# Redesigning a minibinder against a GFA family protein

Our target was a GFA family protein from Pseudomonadota.

Target sequence: MLLKGSCHCRAVRFSVRSHTPVPYLHCYCSICRKTAGGSGSAINILGEAASLKITGKAHVAVYRPRRGLRHFCRKCGSALWISDARWAEWVYPFASALDTPLPVPRERQHILLDSKAPWVRVPSGGGEKRFRGYPREAIIDWHRKRKLLAP

Starting binder: GSSGLSKRSLRYARRLLRRLVKALGDNKRFRRLARELLRALENSSDAKARKRGRKVFREFEREARAAKLSPEAEEALAALRTVAFMAFVMA

Here is the predicted structure of the unmutated complex.
Amino acid sequence: MLLKGSCHCRAVRFSVRSHTPVPYLHCYCSICRKTAGGSGSAINILGEAASLKITGKAHVAVYRPRRGLRHFCRKCGSALWISDARWAEWVYPFASALDTPLPVPRERQHILLDSKAPWVRVPSGGGEKRFRGYPREAIIDWHRKRKLLAP
Amino acid sequence: GSSGLSKRSLRYARRLLRRLVKALGDNKRFRRLARELLRALENSSDAKARKRGRKVFREFEREARAAKLSPEAEEALAALRTVAFMAFVMA
């Protein structure tokens, strides 16, 4: 599935291919919480790094809190994608930066809750799974088991 | 398909694990868990290896946190946790 994304000011536009487009995995780590600027979590989509095409690359800024690189628009501040040279075949766009409609998840997982801000409410009930740390399935395994892989 | 982690990432993970095993007293249990974790990382393109790797890492982390770690060892554990997350979850 080809995913198209942009920053809010549209100085940066991009496309990336993903076989795992369902935005089911909510991360509550402090880096995601602080760099995304949202309501306490972020969702990253697993993409093929070789398929990443960027328009307006001169406007892409990079923040490196550890070894991973967080890419954002230097003009408007929009969080765009995460990359890491140690996993060079993958790239992780933020779901919030994607303009292509994503499949609506029937179930969600909430991870790294030990790092959640106290004011953030995590949904409860059927279809919501909560993890203090890491989940029990890789992104590709979660999609494959549910027959949700995209060509 | 993915073949798993790069040679660079595997060397990095091995360095972290050697440091952690030494900091934890270099006993047979930690050495075994480290070997199992490296094998899972080498094969992280395989679903069974990812599942085994998550299980082994949880065990390693639980045992390591039961011991009082120096700040340097805590930093190495945090770095290893990131490697495990990327290899076994974000794949």

None of these binders was made or assayed, so every structure and binding effect here is a prediction.

## Step 1: Tyrosine 12 to tryptophan, methionine 90 to arginine

With these two binder replacements, predicted binding was far weaker, and the model found no reliable pose. In the parent, our best design so far, Tyr12 lay against the target's Arg86, and Met90 against its Tyr92 and Ile139. A charge probably suited that hydrophobic patch poorly, though the bulkier tryptophan may have contributed.

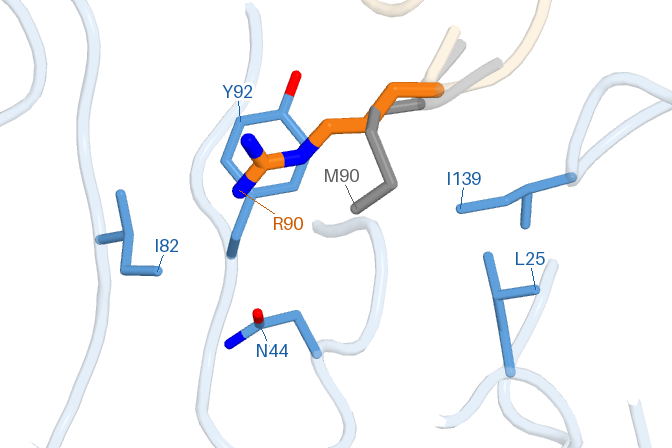
Methionine 90 to arginine near target Leu25, Tyr92 and Ile139, with the old side chain gray, the new one orange and target residues blue. Dashes in these pictures mark polar contacts in a single prediction; some don't hold up in repeat predictions, and the text doesn't count them.

## Step 2: Glutamate 75 to arginine, methionine 86 to leucine

The calculation disfavored this pair and left its placement uncertain. Glu75 had grazed the target's Arg66, while Met86, also in helix 4, rested on target Trp87 and Tyr92. Charge repulsion or leucine's branched shape could have been responsible.

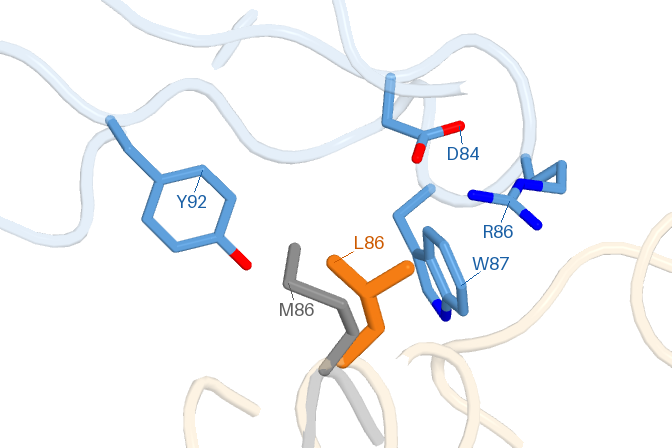
Methionine 86 to leucine, overlaid on the parent's pose, near target Trp87 and Tyr92.

## Step 3: Serine 2 to glycine, methionine 86 to phenylalanine

Predicted affinity decreased, again without a dependable pose. Ser2 had only brushed the target's Glu89 and Trp90, so we might suspect that a rigid ring at binder position 86 crowded the target's aromatic residues.

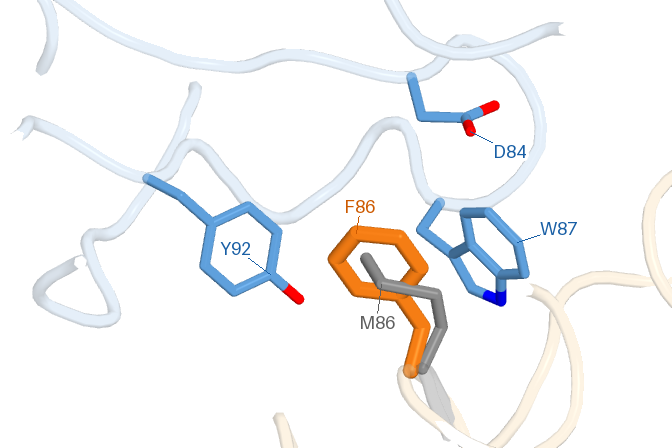
Methionine 86 to phenylalanine near target Asp84, Trp87 and Tyr92.

## Step 4: Tyrosine 12 to phenylalanine, arginine 81 to glutamine

Predicted binding was essentially unchanged, and we kept the parent. Phe12 left the target's Arg86 and just reached its Arg67. Gln81 preserved both the packing and the backbone hydrogen bond to target Tyr134, suggesting that neither needed arginine's charge.

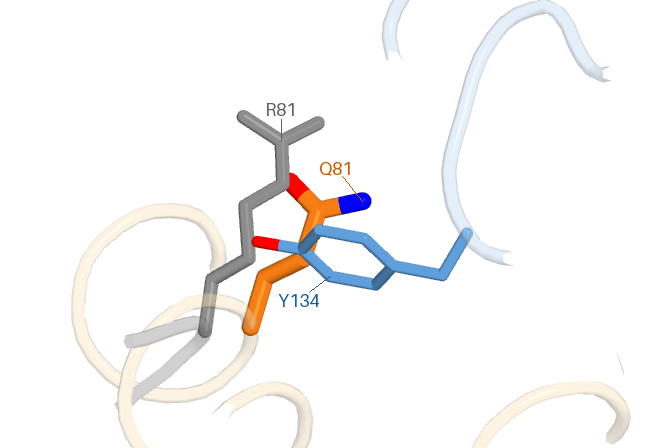
Arginine 81 to glutamine beside target Tyr134.

## Step 5: Arginine 15 to histidine, methionine 86 to serine

This variant was far inferior by the score and could not be placed reliably. Arg15 had made no lasting target contact. That pointed tentatively to Ser86, which is polar and a poor helix former, facing the target's Trp87 and Tyr92.

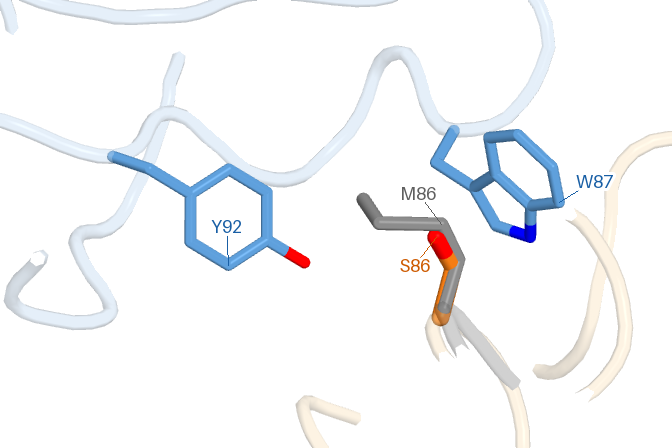
Methionine 86 to serine, overlaid on the parent's pose, near target Trp87 and Tyr92.

## Step 6: Alanine 79 to aspartate, alanine 91 to glutamine

Predicted affinity increased, and this became the parent. Where Ala79 had no steady partner, Asp79 formed a salt bridge with the target's Arg66. At the binder's tip, Gln91 added packing against target Trp90 while keeping the backbone hydrogen bonds to target Ile139 and Ile140. Either addition could have helped.

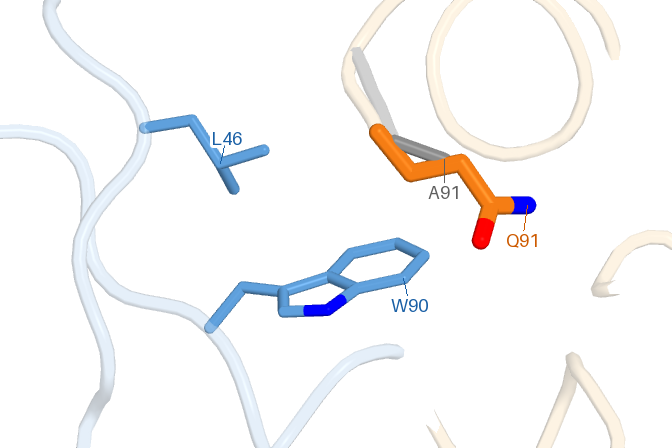
Alanine 91 to glutamine near target Leu46 and Trp90.

## Step 7: Phenylalanine 57 to isoleucine, methionine 86 to proline

These replacements were expected to reduce affinity sharply, and no convincing pose emerged. The first removed a helix 3 ring that had leaned on the target's Tyr134. The second introduced proline, which lacks the amide hydrogen a helix needs, and may have distorted helix 4.

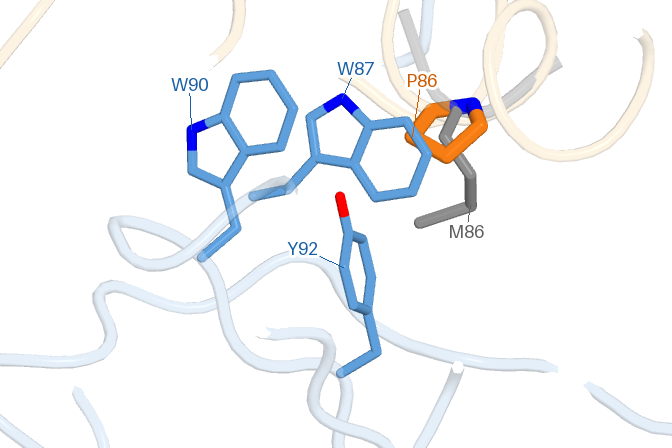
Methionine 86 to proline, overlaid on the parent's pose, near target Trp87, Trp90 and Tyr92.

## Step 8: Arginine 50 to glutamate

Here a single replacement made predicted binding weaker. Arg50, in helix 3, had packed against the target's Ala138 and paired with its Asp141; Glu50 merely skimmed target Arg136. Binder residues 81, 90 and 91 also lost contacts, although Phe88 gained one. Apparently the Asp141 salt bridge mattered more than repulsion from the target's nearby Arg144.

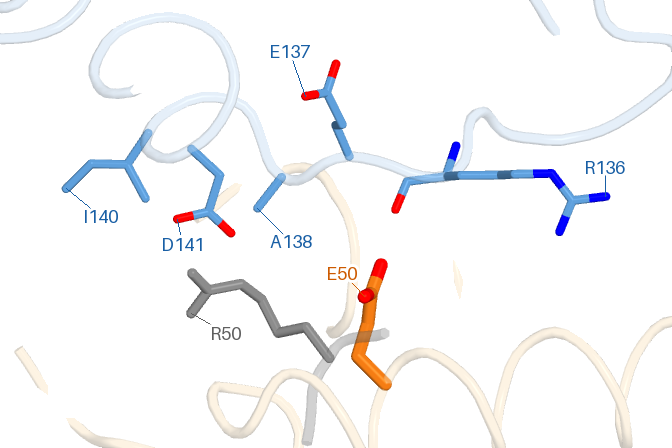
Arginine 50 to glutamate near target Arg136, Ala138 and Asp141.

## Step 9: Arginine 54 to tyrosine, threonine 82 to serine

The calculation favored this pair, and we carried both forward. Arg54 had hydrogen-bonded to the backbone of target Arg136 and touched target Glu137. Tyr54 instead lay against Arg136, plausibly a better partner for a ring than for another positive charge. Ser82 settled against target Arg67, where threonine had only grazed target Arg86 and Trp87. Binder residues 9, 12 and 78 gained contacts too.

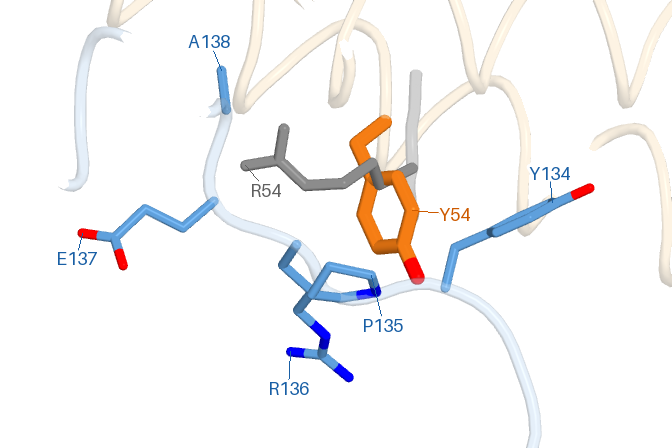
Arginine 54 to tyrosine near target Tyr134, Pro135, Arg136 and Glu137.

## Step 10: Alanine 47 to isoleucine, methionine 86 to phenylalanine

The result was inferior by the score. Ile47 made fuller contact with the target's Asp141, and Phe86 retained methionine's partners, target Trp87 and Tyr92. The contacts did not explain the loss, but notice that Phe86 had now appeared in two disfavored pairs.

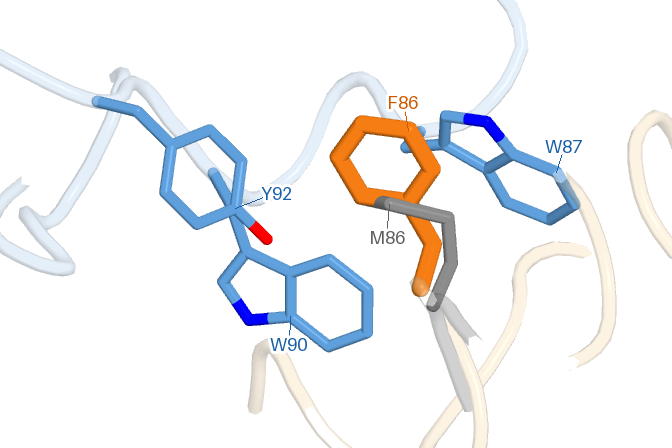
Methionine 86 to phenylalanine near target Trp87, Trp90 and Tyr92.

## Step 11: Tyrosine 54 to arginine, valine 89 to glutamine

Predicted affinity decreased steeply, leaving no trustworthy pose. Arg54 had allowed a pose before, so suspicion fell mainly on Gln89. Val89 had packed against the target's Pro135 and made a backbone hydrogen bond with its Ile139, an arrangement a longer, polar side chain might upset.

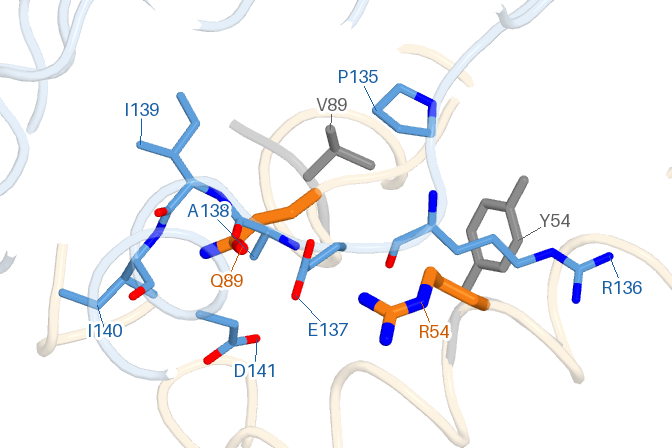
Valine 89 to glutamine and tyrosine 54 to arginine, overlaid on the parent's pose, near target Pro135, Arg136 and Ile139.

## Step 12: Lysine 55 to aspartate, alanine 78 to aspartate

Together these were expected to enhance affinity, and both entered the parent. Lys55 had lacked a stable partner, whereas Asp55 formed a salt bridge with the target's Arg136. Asp78 lost alanine's backbone hydrogen bond to target Arg67, keeping only slight contact. Meanwhile, binder Lys51 reached Arg136 and Tyr54 reached target Tyr134, though Tyr12 lost a hydrogen bond. Better charge matching was a plausible explanation.

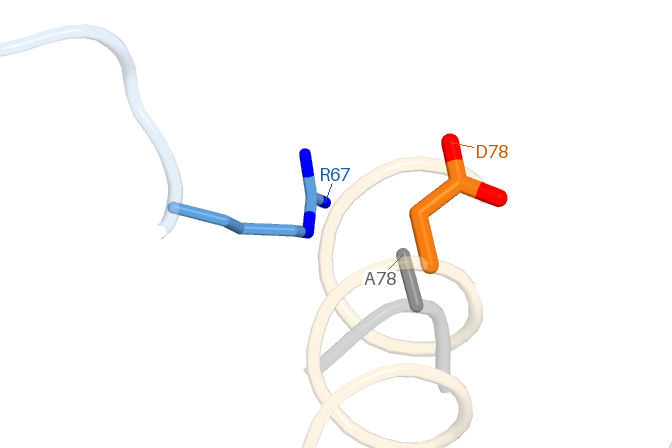
Alanine 78 to aspartate beside target Arg67.

## Step 13: Glutamate 75 to lysine, valine 83 to isoleucine

Predicted affinity barely moved, so the parent stayed. Lys75 turned a salt bridge with the target's Arg66 into a meeting of like charges, and Ile83 loosened the packing on target Trp87. Why this cost so little was unclear from the contacts.

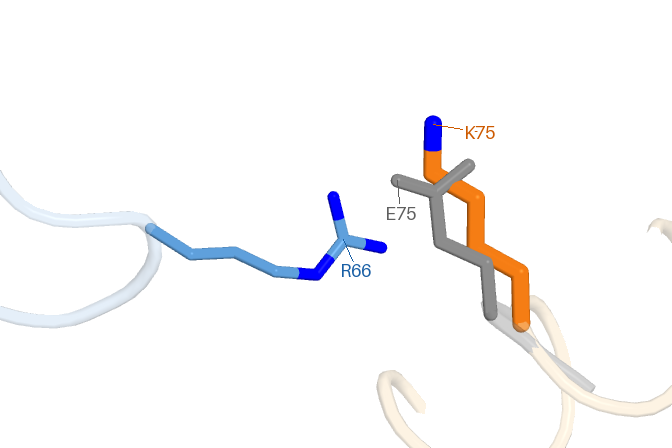
Glutamate 75 to lysine beside target Arg66.

## Step 14: Serine 2 to glycine, arginine 81 to glutamate

The calculation was indifferent, and neither replacement was kept. Gly2, like serine, hardly touched the target's Glu89. Glu81 gave up a salt bridge with target Asp114 but still lay against target Tyr134, again suggesting that charge mattered little here.

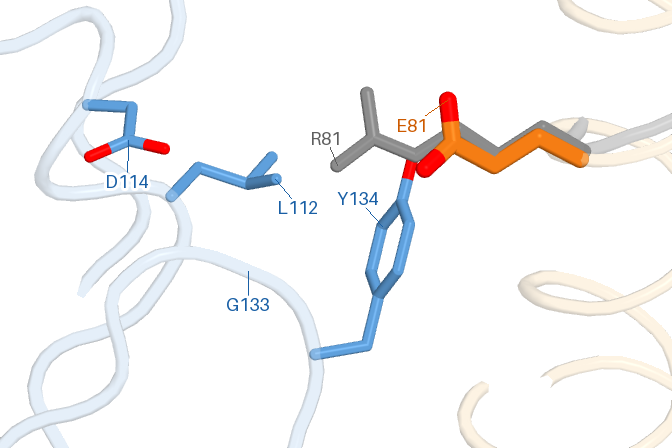
Arginine 81 to glutamate near target Asp114 and Tyr134.

## Step 15: Tyrosine 54 to phenylalanine, phenylalanine 85 to tyrosine

This variant was about level by the score, and we retained the parent. Phe54 lost the hydrogen bond to target Tyr134's backbone but still covered Tyr134, Pro135 and Arg136. Tyr85 kept Tyr134 and lost target Ile111. The rings seemed to matter more than the hydroxyls.

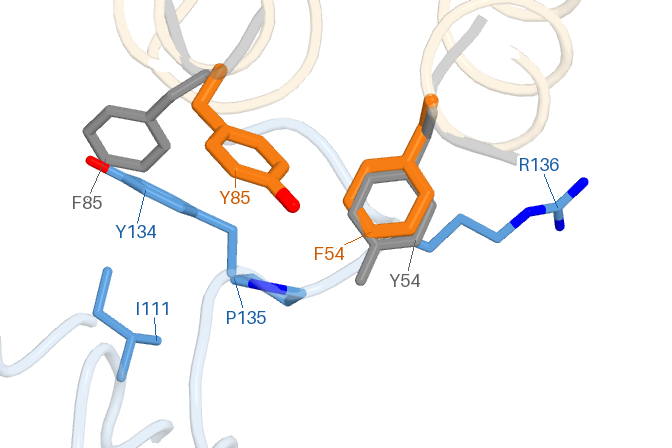
Tyrosine 54 to phenylalanine and phenylalanine 85 to tyrosine near target Ile111, Tyr134, Pro135 and Arg136.

## Step 16: Methionine 86 to alanine

Predicted binding was stronger with this lone replacement, which we adopted. Ala86 kept the target's Trp87 and exchanged its Tyr92 for Trp90. Binder Val89 and Met90 now reached target Tyr134, and Leu5 shifted from Trp87 to Trp90, while Ser82 and Phe85 each lost a contact. Perhaps a small, nonpolar, helix-friendly residue let helix 4 seat better, a combination that leucine, phenylalanine, serine and proline did not offer.

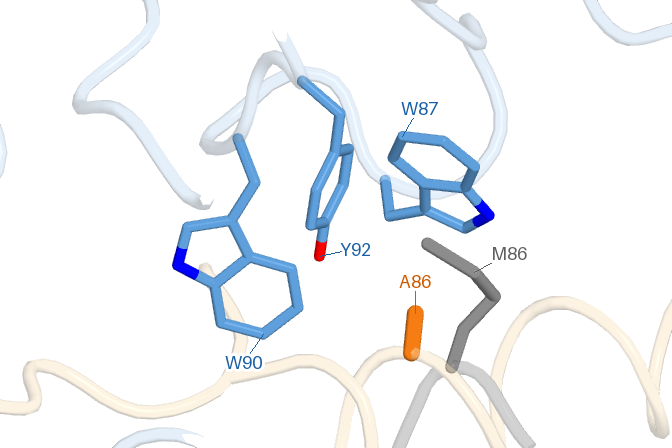
Methionine 86 to alanine near target Trp87, Trp90 and Tyr92.

## Step 17: Arginine 50 to tyrosine, glutamine 91 to valine

This pair was heavily disfavored by the calculation, with no credible pose. Tyrosine could not reproduce Arg50's salt bridge with the target's Asp141, and the shorter, branched valine may have disturbed Gln91's contacts with target Trp90, Ile139 and Ile140.

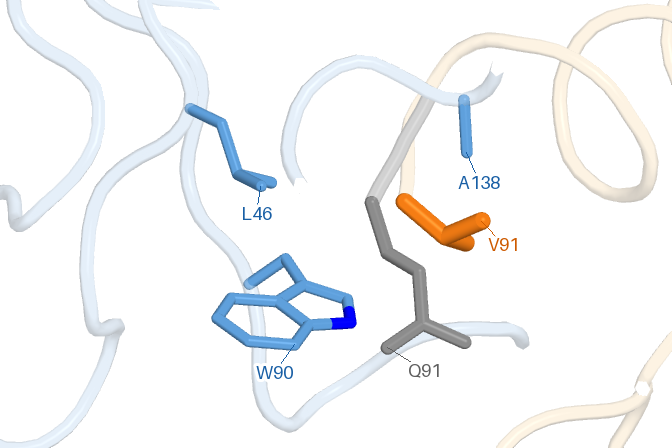
Glutamine 91 to valine near target Leu46, Trp90 and Ala138.

## What this target asked of a binder

The best design came from step 16 and carried Tyr54, Asp55, Asp78, Asp79, Ser82, Ala86 and Gln91. Its predicted binding was far stronger than the starting binder's, and its modelled interface was confident.

Final binder: GSSGLSKRSLRYARRLLRRLVKALGDNKRFRRLARELLRALENSSDAKARKRGYDVFREFEREARAAKLSPEAEEALDDLRSVAFAAFVMQ

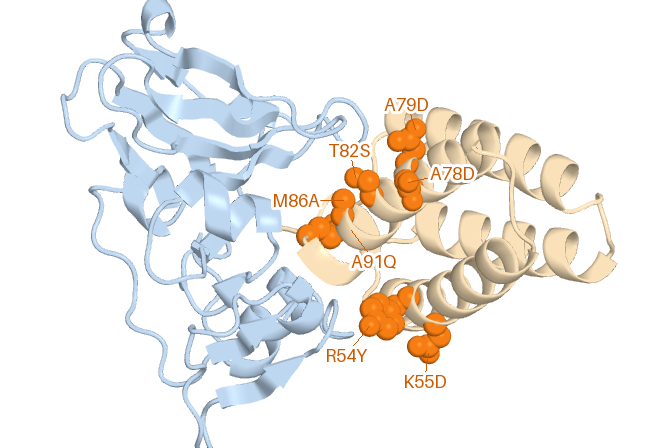
The final complex, with the target pale blue, the binder pale orange and side chains that differ from the start as orange spheres.

So what did the predictions favor? At the end of helix 4, they favored a small alanine at 86 against the target's Trp87 and Trp90, followed by hydrophobic Val89 and Met90 against its Tyr134 and neighboring nonpolar residues. Binder Val89 and Gln91 added backbone hydrogen bonds to target Ile139, with Gln91 also bonding to Ile140.

Around that core, they favored an aromatic ring at binder position 54, over target Tyr134 to Arg136, and matched charges. Binder Arg50 paired with target Asp141, Asp55 with Arg136, Asp78 with Arg66, and Asp79 with Arg67 and Arg86. Binder positions 75 and 81 appeared tolerant.

The predictions argued against reversing the charge at binder position 50. More tentatively, since these came only in pairs, they argued against bulky, polar or helix-breaking residues at 86, a polar residue at 89 and a charge at 90.